The target is a VOC family protein from Pseudomonadota.

Target sequence: MEFHQGRLIDHVHLRVRDLDASREFYQAVLGALGRRFTHEGEDFFASDELYVDAADRYESRVHLAFQAADHDAVERFYEAGLAHGGRDNGVPGERNYHPGYYACFLLDPDGNNIEAVYHGPTKRSADEIVVEG

Starting antibody Fv, numbered sequentially along each chain: VH: EVQLQESGPSLVKPSQTLSLTCSVTGDSNTFYAWSWIRKFPGNKLEYMGYIFAFGKIAYHPSLKSRISITRDTSKNQYYLQLNSVTTEDTATYYCARGNMKYWGQGTSVTVSS VL: DIVLTQSPATLSVTPGDSVSLSCRASQSISKQLHWYQQKSHESPRLLIKYTSTLLSGIPSRFSGSGSGTDFTLSINSVETEDFGMYFCQQLYSPSYTFGGGTKLEIK

Computed backbone of the complex, before any changes:
């Protein structure tokens, strides 16, 4: 059976309590997945679809899952998060969602539930959209 | 594929500093806890500490005052320094990659006058 | 500091027996526990990560279970190559403490 996942979400904006703590955490866990910040400044950081800045009125509370290329990437993500301000919310392991689903869960500095998931071998029909102008 | 090799002196005098090098091939990813572990006579293992991405370190509390773990990413090498050694530091020393799948062969170090 | 207590210290068995090795933690460590085998003059070999995930290349006669403070490594039908030392390790705190080990030996 094939699962198809499109790119419905254009971007995610996280509003966080302590931008420096979140920067340390996300730099480490995304780096563990081979990703870097695409943009950053004093008051924000961003990686592709993810934009993060300091909360002024309310803080985000979400569950986000990031794609991992293999089991090792899931485990690197987990170790990186624990070393850089995250807390355990589920060790790397198989999950019952579908065969081959391998994932870990961390709480980020704000308590958001942050997942890395490997779905098993997958095909990717497109890597990016290109905006001109 | 991934290979780790420890090197350094096999004999160190008490009160001196033990310095070991872990040379790594097949993986230069700093997003592992690159670790040092030792095995005492009598088969007791002690996790000594790690260095992680961005230079983040953690040390076993009993060693914190005299241990230093550093790295040179351009050489893909990791270093252990243990100051003020005593005969109780006699052990086989291993380096290992964070998910603990890959270990060096170990290097035997004796601390003796 | 988290203490891991392994029991028994020595387990003498005949090949073909099924055995269980215990690791008990002084506080809850969730499922953050690894199991290792170490034979004479060899480096430790990771068998099971995060309580129950068997590494690729490890025989299926090995399995792990537990949660919180009580963990078990099981070997179904011990083979002669399985004799040696077995260690558990916690990864809940950065001390990453090892247990004292269980020696599995031929009877």
């Amino acid at each position: 059976m094939e699962f198809h996942q499109g790119r419905l979400i254009d971007h995610v904006h996280l509003r966080v309590r302590d931008l420096d703590a979140s920067r340390e955490f996300y730099q480490a866990v995304l780096g563990a997945l081979g990703r870097r910040f695409t943009h950053e400044g004093e008051d924000f950081f961003a990686s592709d679809e993810l934009y993060v800045d300091a909360a002024d009125r309310y803080e985000s509370r979400v569950h986000l899952a990031f794609q991992a290329a293999d089991h090792d990437a899931v485990e690197r993500f987990y170790e990186a998060g624990l070393a850089h301000g995250g807390r355990d919310n589920g060790v790397p392991g198989e999950r019952n969602y579908h065969p081959g689903y391998y994932a870990c869960f961390l709480l980020d500095p704000d308590g958001n539930n942050i997942e890395a998931v490997y779905h098993g071998p997958t095909k990717r029909s497109a890597d990016e959209i290109v905006v001109e102008g | 594929e991934v290979q780790l090799q420890e090197s350094g002196p096999s004999l160190v005098k008490p009160s001196q500093t033990l310095s070991l090098t872990c040379s790594v091939t097949g993986d230069s990813n700093t997003f592992y806890a690159w670790s040092w572990i030792r095995k005492f006579p009598g088969n007791k293992l002690e996790y000594m500490g790690y260095i992680f991405a961005f230079g983040k370190i953690a040390y076993h509390p009993s060693l914190k005052s005299r241990i230093s773990i550093t790295r040179d990413t351009s050489k893909n090498q990791y270093y252990l320094q243990l100051n003020s050694v005593t005969t109780e530091d006699t052990a086989t020393y291993y380096c290992a990659r964070g998910n603990m799948k890959y270990w060096g062969q170990g290097t035997s170090v004796t601390v003796s006058s | 500091d988290i203490v891991l207590t392994q029991s028994p210290a020595t387990l003498s068995v005949t090949p073909g027996d099924s055995v269980s090795l215990s690791c008990r933690a002084s506080q809850s460590i969730s499922k953050q526990l690894h199991w290792y085998q170490q034979k004479s003059h060899e480096s430790p070999r990771l068998l099971i990560k995060y309580t129950s995930t068997l590494l690729s290349g490890i025989p299926s006669r090995f399995s792990g279970s537990g949660s919180g403070t009580d963990f078990t490594l099981s070997i179904n039908s011990v083979e002669t190559e399985d004799f040696g030392m077995y260690f558990c390790q916690q990864l809940y705190s950065p001390s990453y403490t090892f247990g004292g080990g269980t020696k599995l030996e031929i009877k």

All structures and binding outcomes here are predictions, not measurements.

Q: Claim: heavy-chain N99->E is predicted to bind better than the parent sequence. Agree or disagree?

A: Disagree; it is predicted to bind far worse. N99, in CDR-H3, sits at the edge of the target's acidic D72, E75 and E79. The mutant cannot be placed reliably, plausibly because another negative charge is repelled here.

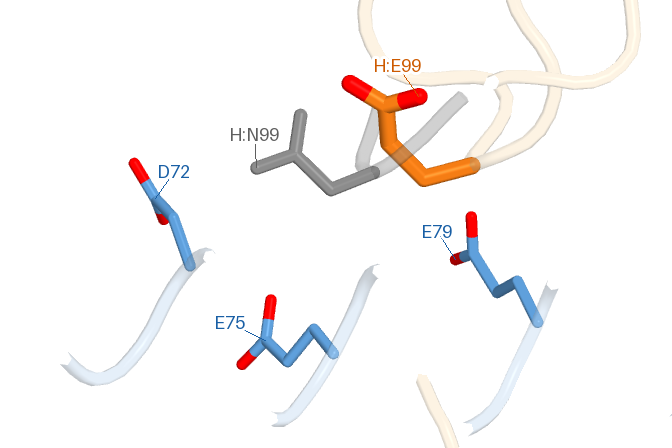
Heavy-chain N99->E near target D72, E75 and E79, with the old side chain gray, the new one orange and target residues blue. Only one of the repeated predictions is pictured each time, with dashes for its possible hydrogen bonds; the text counts only contacts that most of the models share.

Q: What is the predicted binding consequence of light-chain S30->N?

A: Negligible. In CDR-L1, serine only grazes target D88. The longer asparagine forms a hydrogen bond to it, with no clear benefit.

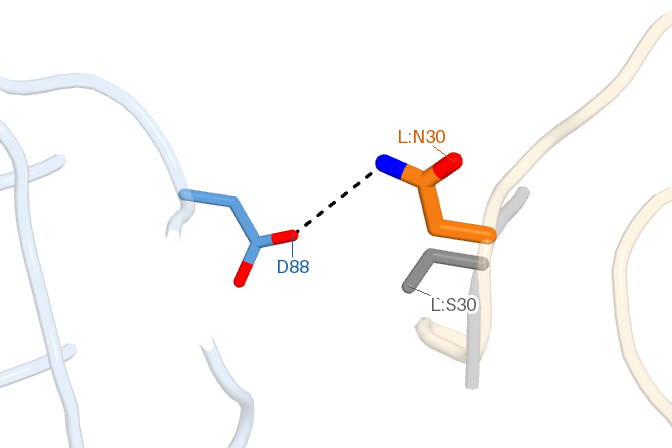
Light-chain S30->N beside target D88.

Q: Quick check on heavy-chain G98->V: predicted gain, loss, or wash?

A: A large loss. This CDR-H3 glycine lies close to target E79, and valine yields no dependable model of the complex. The loop may need glycine's small size or backbone freedom.

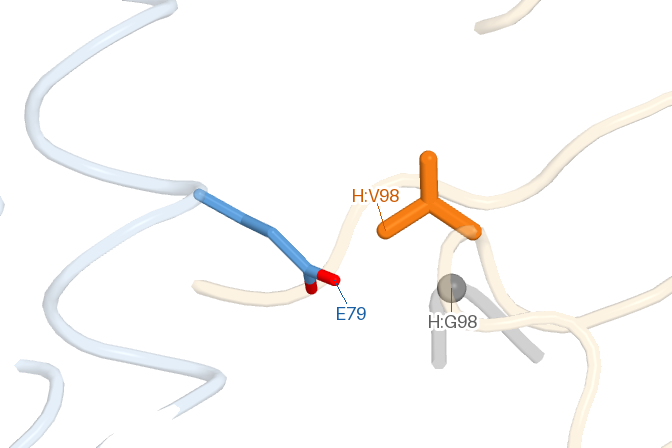
Heavy-chain G98->V beside target E79.

Q: Does heavy-chain F31->N + F54->S leave predicted binding unchanged?

A: Yes, roughly. In CDR-H1, F31 rests against target A28, G31 and A32, while asparagine keeps only G31 and hydrogen-bonds to its backbone. In CDR-H2, serine trades F54's packing against target Q27 and A28 for a hydrogen bond to H84. Heavy-chain Y32 also gains a bond to target D72, so polar contacts may offset the lost packing.

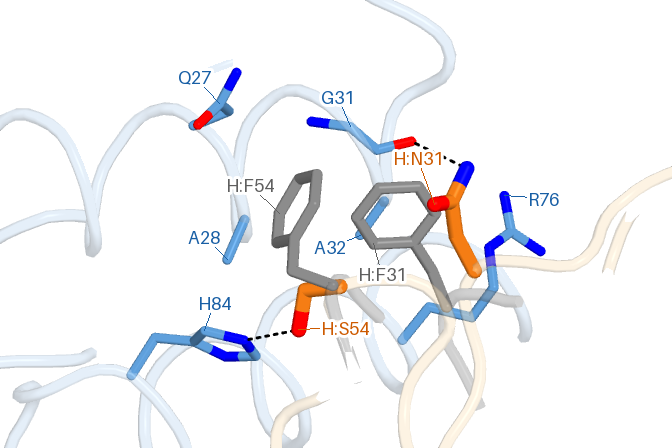
Heavy-chain F31->N + F54->S with target Q27, A28, G31, A32 and H84.

Q: Briefly, what is the expected effect of heavy-chain Y32->W?

A: It is expected to enhance binding, and this mutant becomes the parent sequence. The CDR-H1 tyrosine touches and hydrogen-bonds to target R76. Tryptophan gives up that bond but spreads across target D72, R76 and E79, and heavy-chain N99 gains hydrogen bonds to E75 and E79. The broader ring probably covers this helix face better.

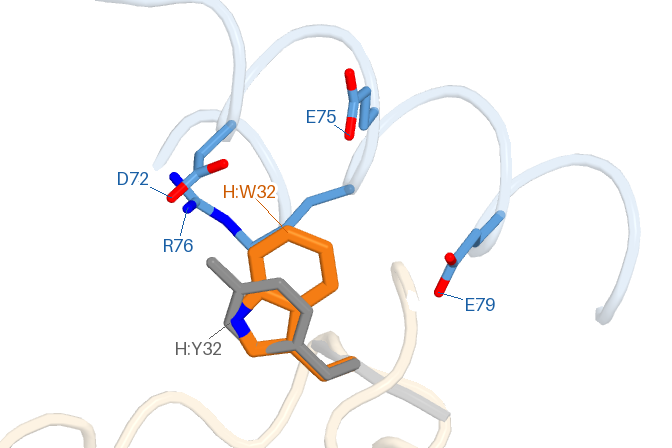
Heavy-chain Y32->W with target D72, E75, R76 and E79.

Q: Claim: heavy-chain K56->I + light-chain K31->Y improves predicted binding. Agree or disagree?

A: Disagree; predicted binding is far worse, with no trustworthy arrangement of the complex. K56, in CDR-H2, forms a salt bridge with target E24, hydrogen-bonds to the A83 backbone and touches H84. K31, in CDR-L1, leans on target V91. Isoleucine cannot supply K56's polar bonds, a plausible cause, but either substitution could be responsible.

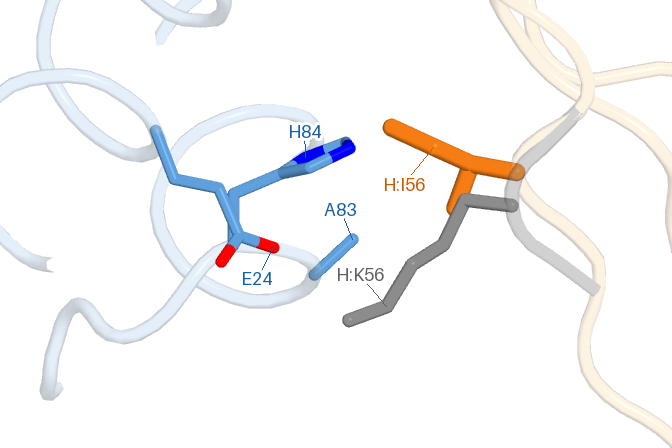
Heavy-chain K56->I, laid onto the parent sequence's pose, with target E24, A83 and H84.

Q: What word describes the predicted result of heavy-chain W32->H + light-chain K49->R?

A: Decline, and a steep one. Histidine offers less surface than W32 to target D72, R76 and E79. Framework residue K49 forms a salt bridge with target E75, and arginine keeps the charge but changes its shape. The mutant has no convincing pose, and the two effects cannot be separated.

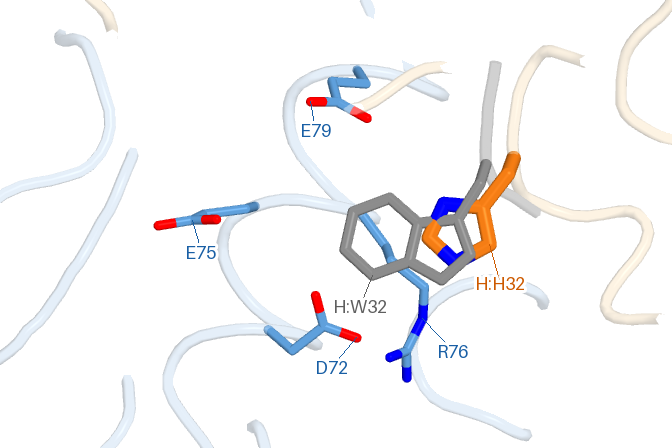
Heavy-chain W32->H with target D72, E75, R76 and E79.

Q: Is light-chain Y50->Q a predicted gain, loss, or wash?

A: A large loss. This CDR-L2 tyrosine lies against target E75 and Y78 on the helix and V91 and P92 in a loop. Glutamine retains only V91, and light-chain K31 loses its own V91 contact. A new hydrogen bond from light-chain K49 to target Y102 apparently cannot replace the ring's broad packing.

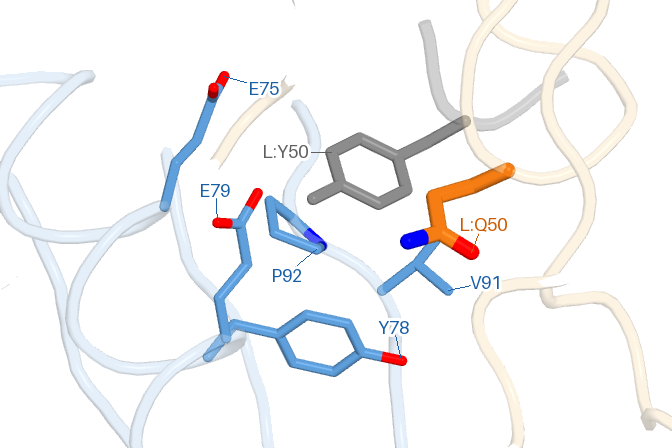
Light-chain Y50->Q with target E75, Y78, V91 and P92.

Q: Does predicted binding stay the same with heavy-chain W32->M + N99->S?

A: No, it falls sharply, and no reliable pose emerges. In the parent sequence, N99 hydrogen-bonds to target D72 and E75 and, through its backbone, to E79, while W32 covers the same helix. Serine may be too short, methionine too narrow, or both.

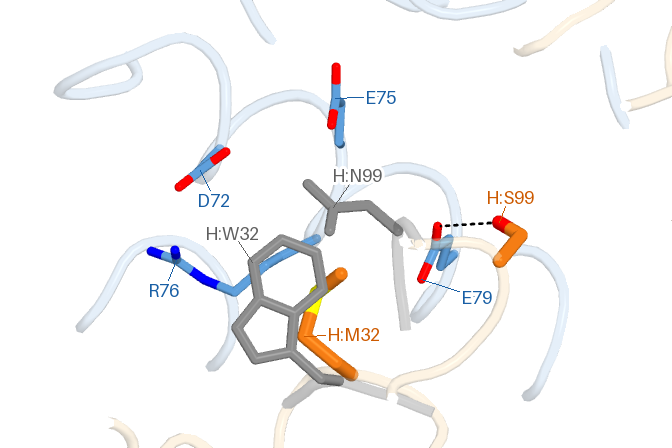
Heavy-chain W32->M + N99->S with target D72, E75, R76 and E79.

Q: What is expected of light-chain S30->N now that the parent sequence carries heavy-chain W32?

A: Essentially no effect on predicted binding. Asparagine again turns a glancing contact with target D88 into a hydrogen bond, which may be worth little because water competes for it.

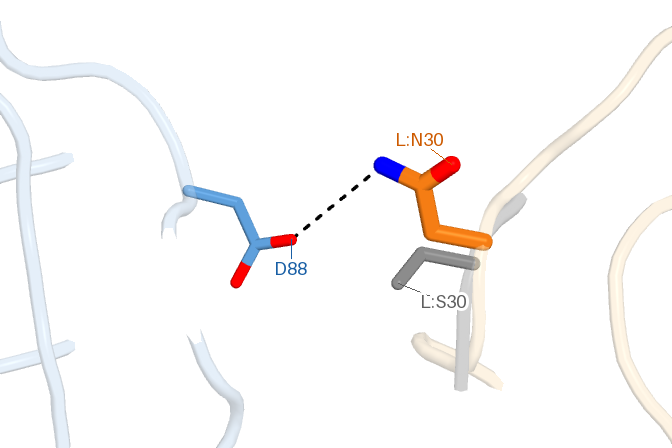
Light-chain S30->N next to target D88.

Q: Claim: heavy-chain F31->D + Y50->L is the better binder in the model. Agree or disagree?

A: Disagree; it is predicted to be far worse and cannot be positioned with confidence. Aspartate puts a charge where F31 meets the small, nonpolar target A28, G31 and A32, which may be costly. Heavy-chain Y50, in CDR-H2, only brushes target A83 but could support the loop, so the cause remains open.

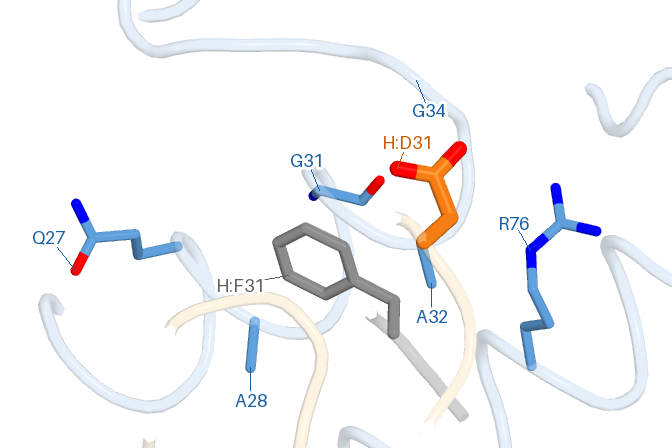
Heavy-chain F31->D with target A28, G31 and A32.

Q: What does heavy-chain G98->R + light-chain K31->I do to predicted binding?

A: Decline, by a wide margin. Arginine forms a salt bridge with target E79, isoleucine keeps the V91 contact, and light-chain K49 bonds to target Y102. However, heavy-chain F54 loses target Q27, heavy-chain N99 loses its backbone bond to E79, and light-chain Y50 loses Y78. As with valine, bulk at position 98 may disturb the fit, though K31->I could contribute.

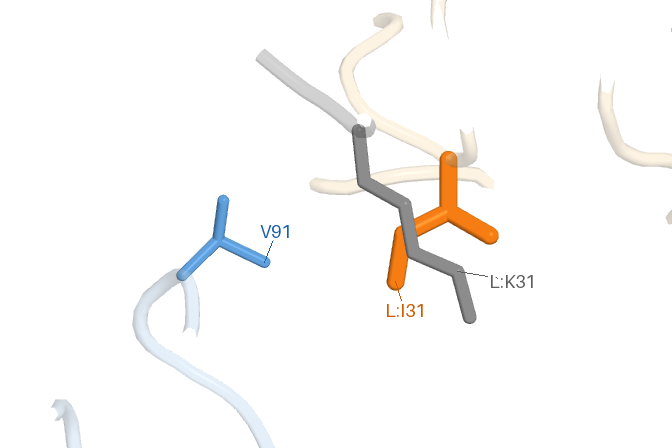
Light-chain K31->I beside target V91.

Q: Heavy-chain W32->Y + light-chain Q32->I: predicted gain, loss, or wash?

A: A wash. Tyrosine restores the hydrogen bond to target R76, and light-chain Y50 gains one to E79, but heavy-chain R97 and N99 lose their bonds to D72, and N99 its bond to E75. In CDR-L1, glutamine bonds to target Y78 and touches D88 and V91, whereas isoleucine keeps only D88. Since tyrosine trailed tryptophan earlier, isoleucine may be compensating, although its contacts do not show how.

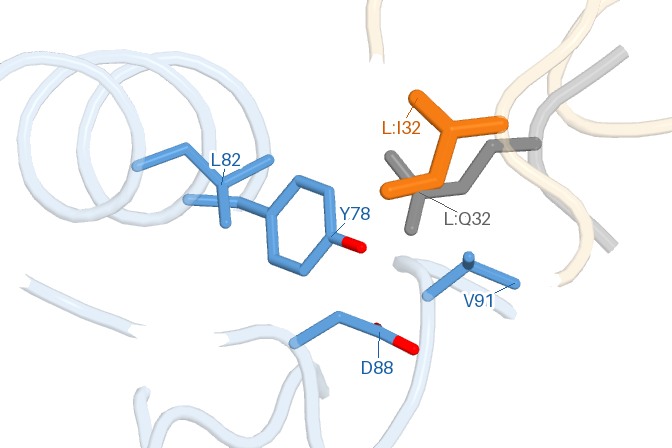
Light-chain Q32->I with target Y78, D88 and V91.

Q: Does heavy-chain F52->D + light-chain Q32->V leave predicted binding unchanged?

A: No, it goes up, and both substitutions enter the parent sequence. In CDR-H2, aspartate replaces packing against target E79, A80 and H84 with a hydrogen bond to H84. Valine rests against target Y78 instead of hydrogen-bonding to it. Heavy-chain F54 picks up target A28, while heavy-chain F31 loses A28 and A32. A polar partner may suit the histidine and a compact nonpolar one the tyrosine ring, but neither is tested alone.

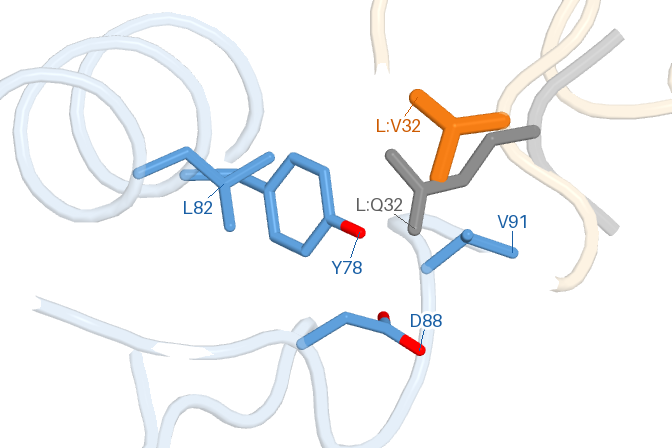
Light-chain Q32->V with target Y78, D88 and V91.

Q: In short, what is the expected effect of light-chain S30->R?

A: Little or none is expected. Serine now hydrogen-bonds to target D88, and arginine replaces that with packing and a salt bridge. As with asparagine, the choice of polar partner for D88 seems to matter little.

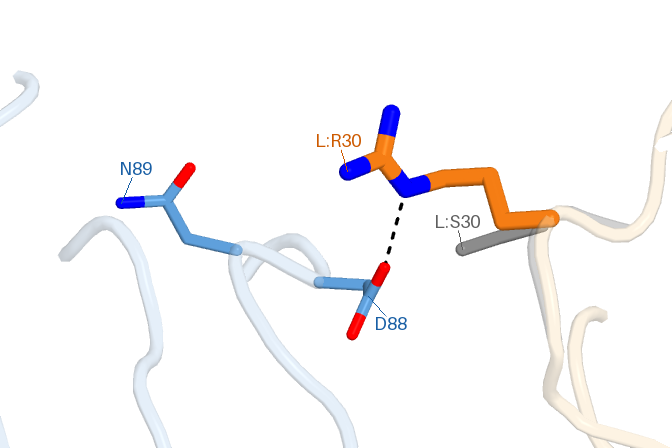
Light-chain S30->R with target D88 and N89.

Q: Claim: heavy-chain F54->L + light-chain Y92->L is predicted to beat the parent sequence. Agree or disagree?

A: Agree, it is predicted to bind better, and both substitutions are kept. Heavy-chain L54 retains target Q27 and A28 and adds H84, while heavy-chain F31 regains A28 and A32. In CDR-L3, Y92 only skims target L82 and D88, and leucine only D88. The contacts suggest a better fit around position 54, but the credit cannot be divided.

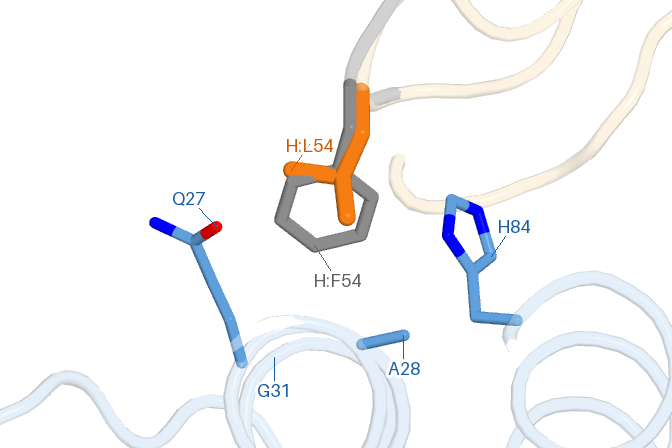
Heavy-chain F54->L with target Q27, A28 and H84.

Q: Which word sums up the predicted effect of heavy-chain W32->N + L54->Y?

A: Decline, and a large one. Asparagine scarcely reaches target R76, whereas tryptophan covers D72 and R76. Tyrosine hydrogen-bonds to the target Q27 backbone but loses H84. Heavy-chain F31 loses target A28 and A32, and heavy-chain N99 loses E75, although light-chain Y50 gains a bond to E79. Lost packing probably outweighs the new bonds, and either substitution may contribute.

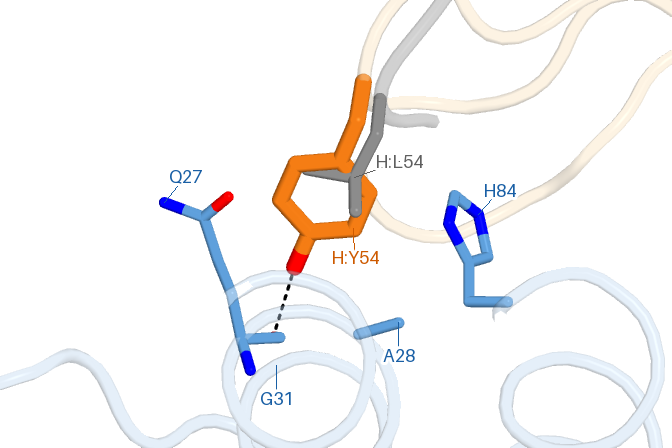
Heavy-chain W32->N + L54->Y, showing position 54 with target Q27, A28 and H84.

The best design carries heavy-chain Y32->W + F52->D + F54->L and light-chain Q32->V + Y92->L. It has a confidently modelled interface and is predicted to bind far better than the start.

Its sequence: VH: EVQLQESGPSLVKPSQTLSLTCSVTGDSNTFWAWSWIRKFPGNKLEYMGYIDALGKIAYHPSLKSRISITRDTSKNQYYLQLNSVTTEDTATYYCARGNMKYWGQGTSVTVSS VL: DIVLTQSPATLSVTPGDSVSLSCRASQSISKVLHWYQQKSHESPRLLIKYTSTLLSGIPSRFSGSGSGTDFTLSINSVETEDFGMYFCQQLLSPSYTFGGGTKLEIK

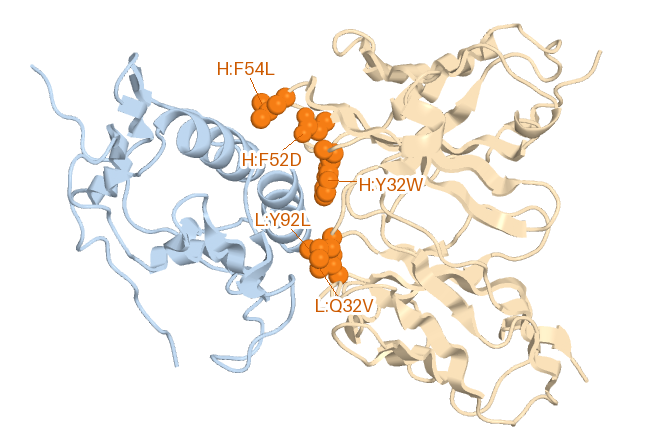
The final complex, with the target pale blue, the antibody pale orange and side chains that differ from the start as orange spheres.

Q: What does this target want from a binder?

A: The predictions favor broad aromatic rings against the helix bearing target D72 to E79: tryptophan at heavy-chain 32 and tyrosine at light-chain 50, which also reaches target V91 and P92. Target acids meet positive or neutral polar partners, with heavy-chain R97 and K101 at D72, N99 at D72 and E75, K56 at E24, and light-chain K49 at E75.

With less certainty, since they arrive in pairs, the predictions favor heavy-chain D52 at target H84, light-chain V32 at Y78, and heavy-chain L54 beside F31 on the helix bearing target A28. Light-chain 30 accepts several polar residues without benefit.

The models argue against a negative charge at heavy-chain 99, bulk at heavy-chain 98, and losing the ring at light-chain 50 or, probably, shrinking the one at heavy-chain 32. An extra hydrogen bond or salt bridge is no guarantee of better predicted binding, especially when it costs packing elsewhere.